Q: The target is the bacterial regulatory protein ArsR: MFKVLANDTRLRLLHAVVRAGEICVTDLADSLGMKPQAVSNQLQRLADLGILACRRDGKSIFYRLIDLCVMSLLDQALCLTEEASTTIRSAKTCEG

The starting antibody Fv, numbered sequentially along each chain, is: VH: EVQLVESGGGLVQPDGSLRLSCAVSGYTFSIFTIMNWIRQTPGKGLEWVASVYYNGYTDYNPSVKGRITISRDGSKNTFYLQMNSLRAEDTAVYYCAKESYSRPFSLDVVWGQGTLVTVSS VL: DIQLTQSPSSLSASVGDRVTITCRASKSISPSGSRTFNWYQQKPGRAPKLLIYAASRLQSGVPSRFSGSGSGTDFTLTISSLQPEDFATYYCQQYWGLSWTFGQGTKVEIK

Predicted complex (target, then binder):
């Protein structure tokens, strides 16, 4: 999970999916100025990690966050990592 | 509440440099938070300048590429816009804006009050 | 990149009027991309304020007289009954992909 957060391209793709709510590979590639294959590979990695869900609609595969709870889960995982290396103030943000 | 306060604007000569700051209070950083700088020329519209993501990754408007750098000081919740080789067309009010998402899926965008940069000889 | 063109550039209206502002995208924005389409209000000397996001969703604290609609290339902001506090400049905006793009603005003035 934390390796996802370290990859610039993957994080950009994740944010673009969140901004759009749901998006197909072709539209996402166009929106980011990337090759569709590169986008597809990264989206598949996010789906394999259980972060994104996909559905097929005709010729297109659409991706979205698998659940709204994924946003909170990722934030809490990040907060726990920060708590291990930061002050008690950071721990308050994780108690939710 | 979340509050953003820009500072560092002022008068600068062409080819000069200036560093803008955006102090952010009242929020917890999230991987879905994006900090943006947007500028507005007097009497004209709005133009996006740059973004910085949670992990420090950055995106820039091509019009400012190579002259402007966005960065973050995570320990102080402060975001910076370093502007070099300034030109007359960089004269604008500069805003920082916090882009974030909440449950249920909804957008929130919080803006600062803006800081004026004037590039003039 | 997608360019946004607003219409009209300015208008004069009276309190109680219905006001409609349109925004046209230079490329068709897919249904997914419509979620990245927003409207802002800006008063003189102040920062823009988000009114509508995802083309049609009302931001918290925004009066229900504001509404948004549209998809593809054509998007509309409507104020059903103009109030004194609504005299401002309105901007459409999208953040499809990497960047934010704004329309040129529509100034709504008192008649």
């Amino acid at each position: 999970m934390f390796k996802v957060l370290a990859n610039d391209t993957r994080l950009r793709l994740l944010h673009a999916v969140v901004r759009a709510g749901e998006i197909c590979v072709t539209d996402l590639a166009d929106s980011l100025g990337m090759k569709p294959q590169a986008v597809s590979n990264q989206l598949q990695r996010l789906a394999d990690l259980g972060i994104l869900a996909c559905r097929r609609d005709g010729k297109s595969i659409f991706y979205r966050l698998i659940d709204l709870c994924v946003m909170s889960l990722l934030d809490q995982a990040l907060c726990l990592t920060e708590e291990a290396s930061t002050t008690i103030r950071s721990a308050k943000t994780c108690e939710g | 509440e979340v509050q953003l306060v820009e500072s560092g604007g002022g008068l600068v000569q062409p080819d000069g440099s200036l560093r803008l700051s955006c102090a952010v209070s009242g929020y917890t950083f999230s991987i879905f938070t994006i900090m943006n700088w947007i500028r507005q020329t007097p009497g004209k519209g709005l133009e996006w300048v740059a973004s910085v993501y949670y992990n420090g990754y950055t995106d820039y408007n091509p019009s400012v590429k190579g002259r402007i750098t966005i960065s973050r000081d995570g320990s102080k919740n402060t975001f910076y816009l370093q502007m070099n080789s300034l030109r007359a067309e960089d004269t604008a009010v500069y805003y920082c804006a916090k882009e974030s998402y909440s449950r249920p899926f909804s957008l929130d965008v919080v803006w600062g009050q803006g800081t004026l940069v004037t590039v003039s000889s | 990149d997608i360019q946004l063109t607003q219409s009209p550039s300015s208008l004069s209206a009276s309190v109680g009027d219905r006001v409609t502002i349109t925004c046209r995208a230079s490329k068709s924005i897919s249904p997914s991309g419509s979620r990245t389409f927003n409207w802002y209000q800006q008063k003189p000397g102040r920062a823009p304020k988000l009114l509508i996001y995802a083309a049609s969703r009302l931001q918290s604290g925004v009066p229900s007289r504001f509404s948004g609609s549209g998809s593809g290339t054509d998007f509309t902001l409507t104020i059903s009954s103009l109030q004194p506090e609504d005299f401002a400049t309105y901007y459409c905006q999208q953040y499809w992909g990497l960047s934010w793009t704004f329309g040129q603005g529509t100034k709504v003035e008192i008649k």

A: All the structures and changes in binding discussed here come from computation, not measurement.

Q: The first trial combines VH I31F in CDR-H1 with VL L98I in CDR-L3. What happens?

A: Predicted affinity rises, and this becomes the current lead. VH Ile31 lies against target Leu5 and Leu74. Phe also reaches Leu11, Leu14 and Leu78 in that hydrophobic patch, keeping the backbone hydrogen bonds to His15 and Asp75. VL residue 98 trades packing on target Arg12 and Leu32 for a backbone hydrogen bond to Arg19. This trial alone cannot say which mutation matters.

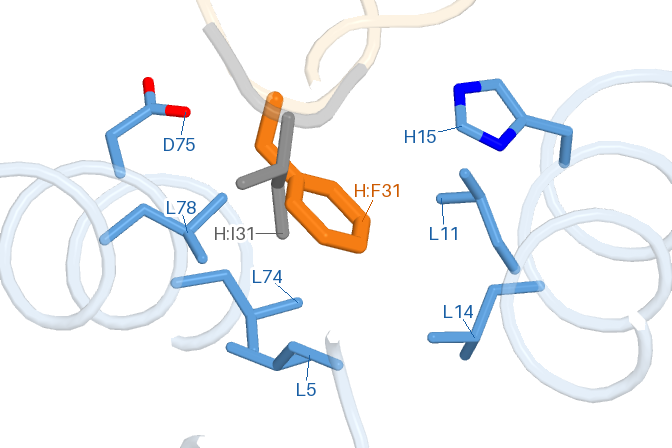
VH I31F, old side chain gray and new orange, with target residues including Leu5, Leu11, Leu14 and Leu74 in blue. The close-ups each come from a single predicted structure, whose polar contacts are dashed; a bond that most other predictions lack is treated as absent in the text.

Q: What does VL Y95Q do in CDR-L3?

A: It gives a poorer predicted binder. Both side chains touch target Arg19, but the polar amide may be a less suitable partner for arginine's carbon chain. Elsewhere, VH Phe105 loses its backbone hydrogen bond with target Val18 and its contact with Ala20.

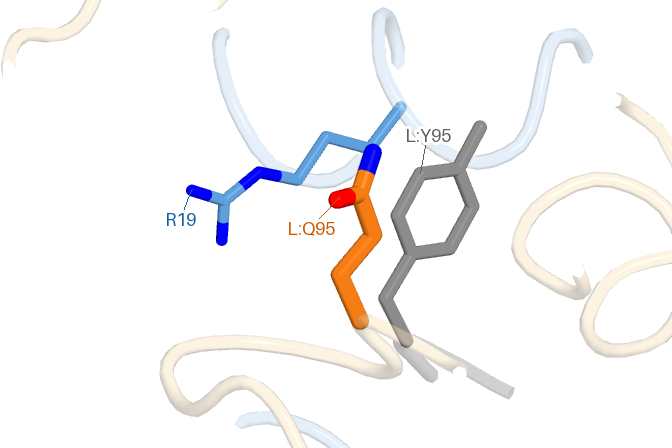
VL Y95Q beside target Arg19.

Q: And VH F32L in CDR-H1, together with VL Y95N?

A: Predicted affinity falls. VH Phe32 nestles among target Leu14, His15, Val18, Leu65, Met71 and Leu74, whereas the smaller Leu reaches only Val18 and Met71. VL Asn95 stays against target Arg19 and adds a backbone hydrogen bond to it. Either mutation, or both, could be responsible.

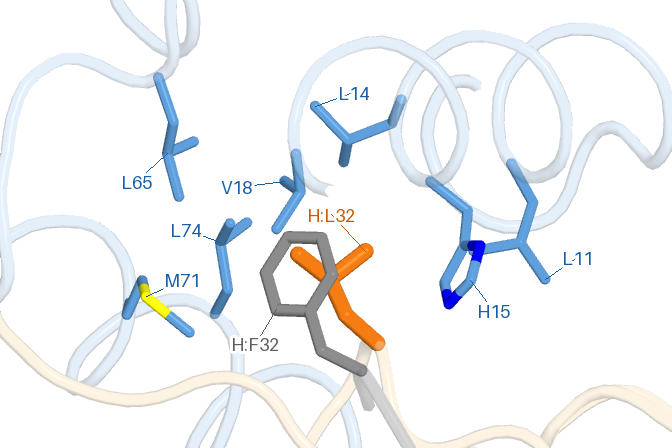
VH F32L among target residues including Leu14, Val18, Leu65 and Met71.

Q: How does VH F31L/E99P fare, changing CDR-H1 and CDR-H3?

A: Predicted affinity is far lower. The complex cannot be modelled reliably, so the new contacts are unknown. Proline cannot replace the salt bridge from VH Glu99 to target Arg19 and might distort the loop, but its effect is inseparable from that of removing the VH Phe31 ring.

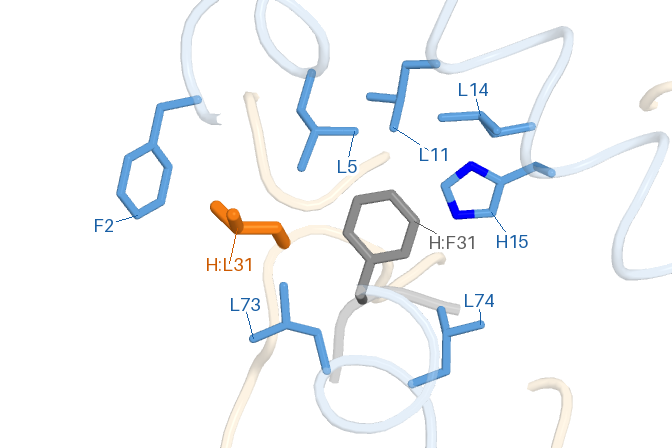
VH F31L with target residues including Leu5, Leu11, Leu14 and Leu74.

Q: What about VH I34L in CDR-H1?

A: Predicted affinity is about the same, so the current lead stays. Either isomer rests against target His15, which suggests some tolerance of branching at this size. New contacts from VH Phe29 to target Leu78 and VH Pro104 to target Met71 bring no clear benefit.

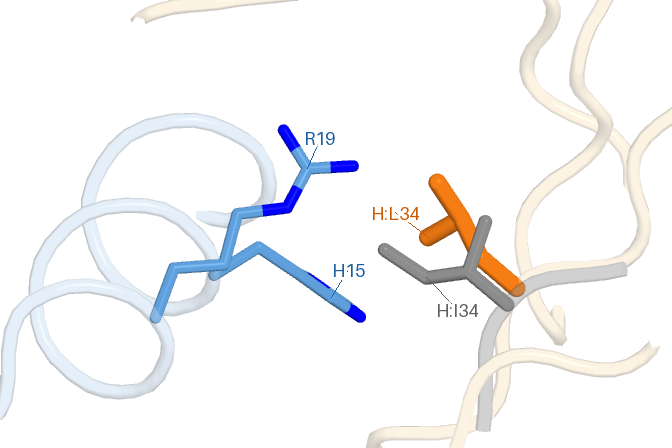
VH I34L near target His15 and Arg19.

Q: VH F31I restores the starting residue. What follows?

A: Predicted affinity barely moves, and the current lead keeps Phe. Ile gives up target Leu14 and Leu78 but retains Leu5, Leu11, Leu74 and the backbone hydrogen bonds, while VH Ser30 gains a hydrogen bond to target Asp75. This design differs from the start only by VL L98I, which points to that mutation as the likelier source of the first gain.

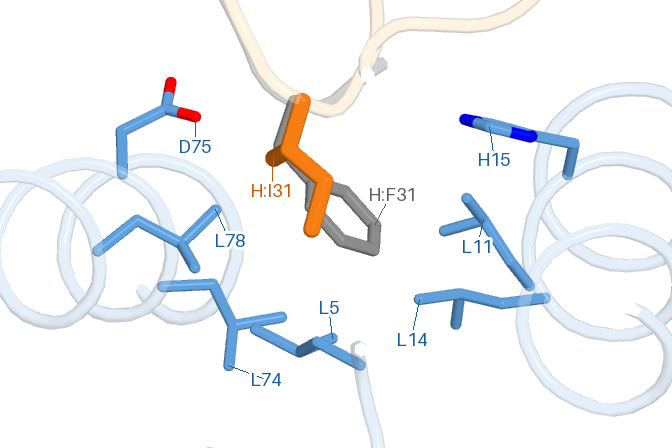
VH F31I with target residues including Leu5, Leu11, Leu74 and Asp75.

Q: And a larger ring there, VH F31W?

A: That is expected to hurt. Trp keeps most of Phe's contacts but misses target Leu14, and VH Phe105 loses its contacts with target Val18, Ala20 and Gly21. Since Ile and Phe both fit, the indole may be too bulky to settle without disturbing the interface.

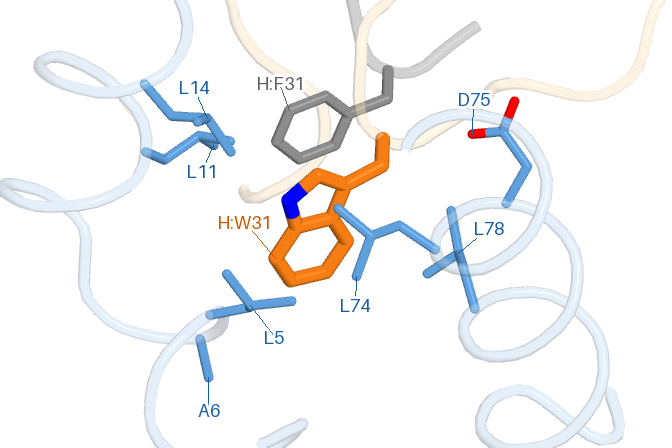
VH F31W with target residues including Leu5, Leu11, Leu14 and Leu78.

Q: What comes of pairing VH I34W with VL S30G in CDR-L1?

A: Predicted affinity decreases. VH Trp34 adds a hydrogen bond to target His15 and reaches Arg19, but nearby VH Phe32 loses target Leu14, His15 and Leu65. Gly also removes the hydrogen bond from VL Ser30 to target Asp27, leaving only a glancing contact. Crowding, the missing hydroxyl or both could explain the result.

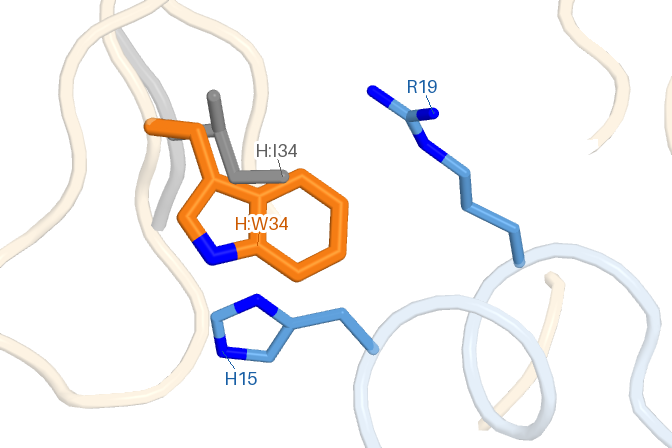
VH I34W beside target His15 and Arg19.

Q: How about a charge in CDR-H1, with VH F32R?

A: This is a much poorer predicted binder. Arg forms a salt bridge with target Asp75 and a hydrogen bond to Ser72, but of Phe's partners it keeps only Met71. The polar bonds probably cannot repay the cost of leaving a hydrophobic pocket unfilled and bringing a charge next to it.

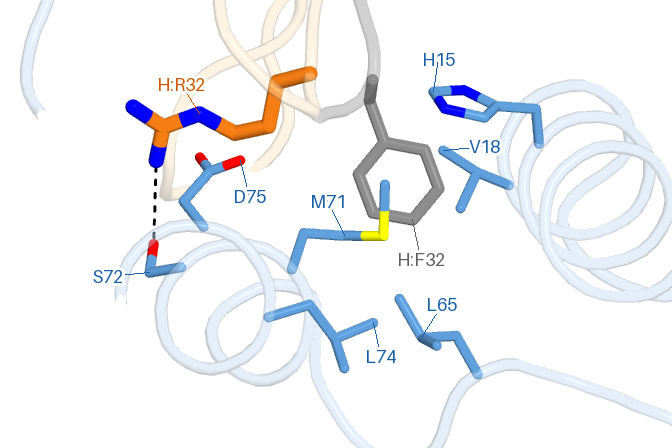
VH F32R with target residues including Met71, Ser72 and Asp75.

Q: And VH F32I at the same position?

A: Predicted affinity is essentially unchanged, and Phe stays. Ile touches only target Val18 and Met71, but the antibody shifts: VH Tyr101 leaves target Arg19 and meets Leu68, and VH Arg103 forms a salt bridge with target Asp67. These contacts may compensate. The ring thus seems dispensable if the residue stays hydrophobic, so smaller size alone need not explain the trial containing VH F32L.

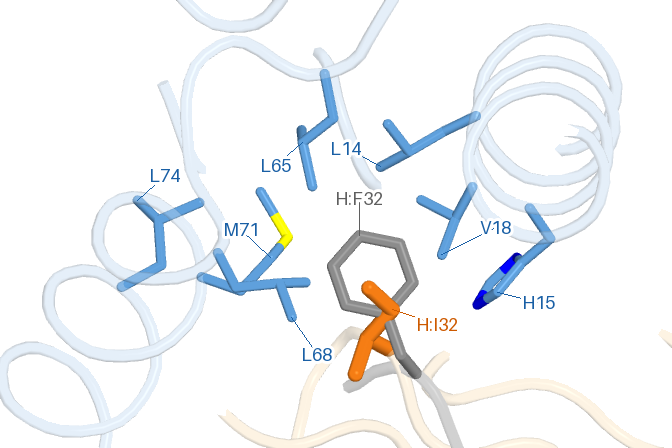
VH F32I with target residues including Val18, Leu68 and Met71.

Q: What is the effect of VH F105G in CDR-H3?

A: Predicted affinity increases, making this the current lead. The ring's contacts with target Ala20 and Gly21 go, while the backbone hydrogen bond with Val18 remains. VH Pro104 now meets target Met71, and VL Ile29 and the VL Ser30 backbone engage target Asp27, though VL Trp96 loses target Ile23 and Asp27. A small, flexible residue may let the loops settle more comfortably.

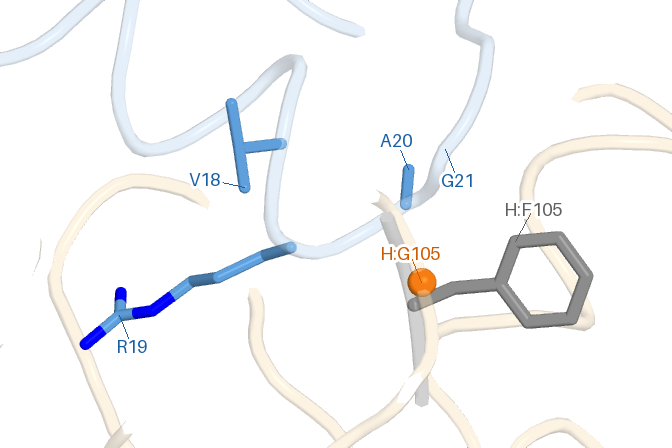
VH F105G alongside target Val18, Arg19, Ala20 and Gly21.

Q: On that background, what does VL Y95L do?

A: It leaves predicted affinity about level and is not kept. Leu lies against target Arg19 as Tyr does. Gln makes that contact too yet fares worse, which suggests that nonpolar surface counts here more than an aromatic ring.

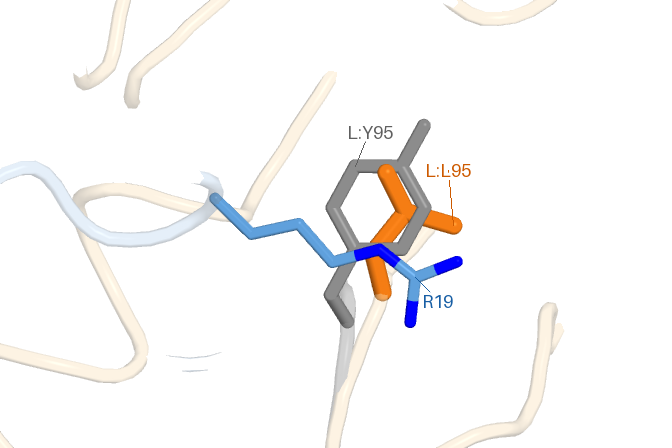
VL Y95L next to target Arg19.

Q: And VL Y95F?

A: There is no appreciable change in predicted affinity, so Tyr remains. Phe preserves the contact with target Arg19, implying that the hydroxyl contributes little. A salt bridge from VH Lys76 to target Glu82 disappears without evident cost.

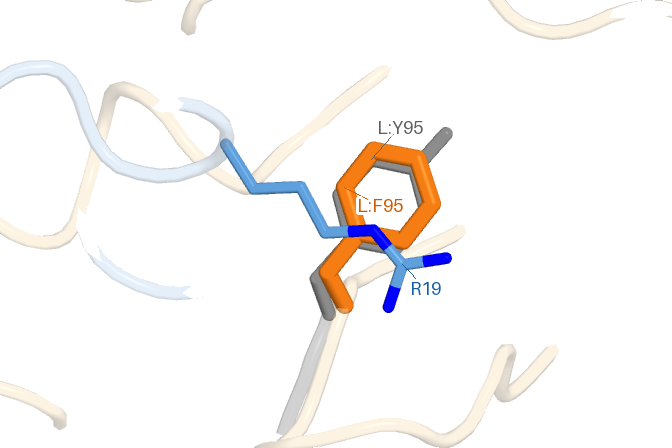
VL Y95F with target Arg19.

Q: What about the same exchange in CDR-H2, VH Y57F?

A: Predicted affinity holds steady, and the mutation is not carried forward. VH Tyr57 hydrogen-bonds to the backbone of target Ala6 and touches Asp8 and Leu11, while Phe retains only Asp8. The bond may be worth little because water can take the hydroxyl's place.

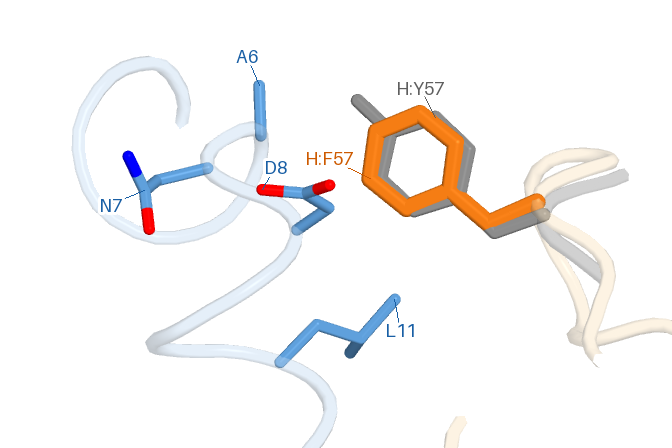
VH Y57F near target Ala6, Asn7, Asp8 and Leu11.

Q: How does VL I98T compare with the current lead?

A: It is a similar predicted binder, so Ile stays. Both residues lean on target Arg12 and make a backbone hydrogen bond to Arg19. Both also branch at the beta carbon, unlike the original Leu, so shape may matter more here than hydrophobicity.

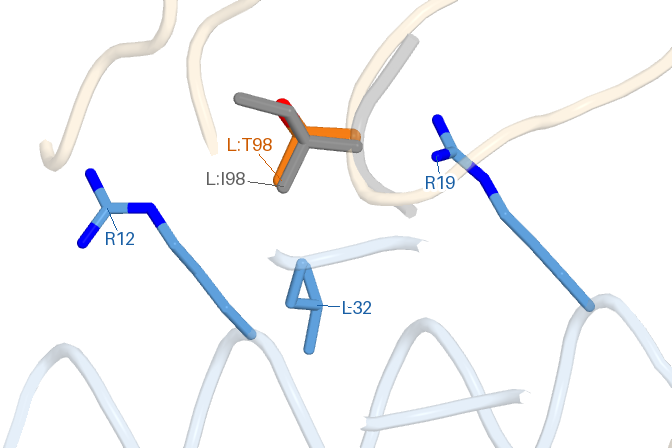
VL I98T with target Arg12, Arg19 and Leu32.

Q: What happens with VL G33L in CDR-L1?

A: The result is a better predicted binder, which becomes the current lead. Gly only grazes target Glu22, whereas Leu lies across Ile23, Asp27 and Ser31. Neighbouring VL Ser32 gains contact with target Ile23 and a hydrogen bond to Asp27. Covering this surface plausibly outweighs the loss of VH Phe31's contacts with target His15.

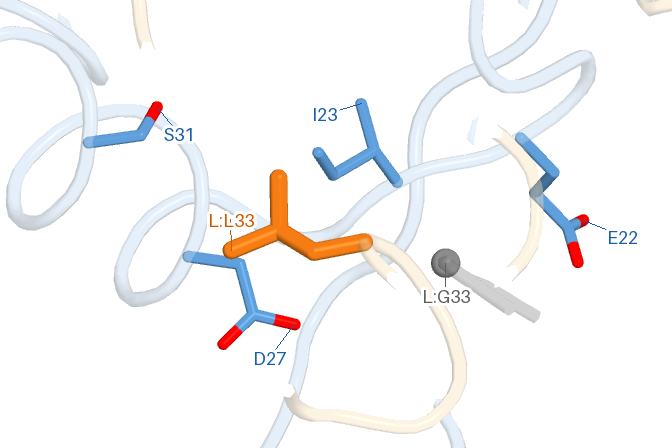
VL G33L with target Glu22, Ile23, Asp27 and Ser31.

Q: And next door, VL S32R?

A: Predicted affinity is lower. Arg gains a salt bridge with target Glu22 and touches Phe62, but gives up Ser's hydrogen bond to Asp27 and approaches the positively charged Arg55. VL Leu33 and VL Gly97 also lose their contacts with target Ser31. Repulsion and these losses probably exceed the value of the salt bridge.

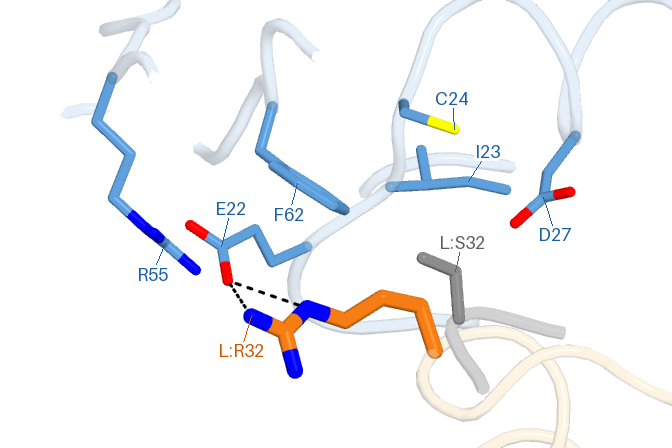
VL S32R with target residues including Glu22, Asp27, Arg55 and Phe62.

Q: Which design is best overall?

A: The one with VH I31F/F105G and VL G33L/L98I, whose predicted affinity is far higher than the starting design's. Its interface is modelled with confidence, and its sequence is: VH: EVQLVESGGGLVQPDGSLRLSCAVSGYTFSFFTIMNWIRQTPGKGLEWVASVYYNGYTDYNPSVKGRITISRDGSKNTFYLQMNSLRAEDTAVYYCAKESYSRPGSLDVVWGQGTLVTVSS VL: DIQLTQSPSSLSASVGDRVTITCRASKSISPSLSRTFNWYQQKPGRAPKLLIYAASRLQSGVPSRFSGSGSGTDFTLTISSLQPEDFATYYCQQYWGISWTFGQGTKVEIK

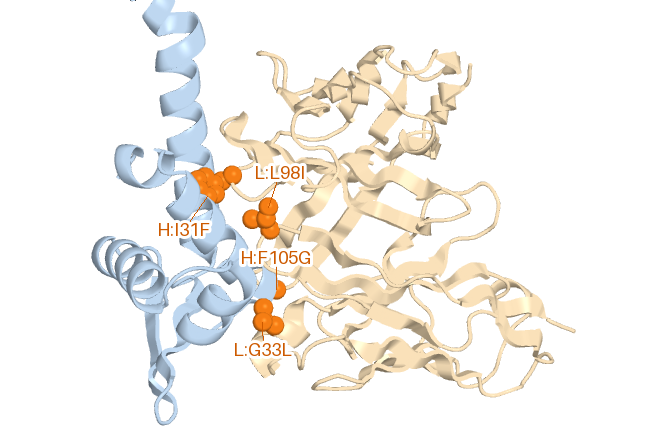
The whole final complex, target pale blue and binder pale orange, with side chains that differ from the start as orange spheres.

Q: What does this target want from a binder?

A: The predictions favor hydrophobic residues at VH 31 and 32, against the target's leucine-rich helical surface. Phe or Ile serves at either, whereas Trp at VH 31 and especially Arg at VH 32 are expected to hurt. Ile or Leu suits VH 34, beside target His15.

Around target Arg19, they favor Tyr, Phe or Leu over Gln at VL 95, and Ile or Thr at VL 98. The best model also keeps salt bridges from VH Glu99 to target Arg19 and VH Asp59 to target Arg12, though no trial isolates their worth.

Gly is preferred to Phe at VH 105, where the backbone supplies the bond to target Val18. Near target Ile23 and Asp27, the predictions favor Leu at VL 33 and Ser at VL 32, where Arg would bring a positive charge close to target Arg55.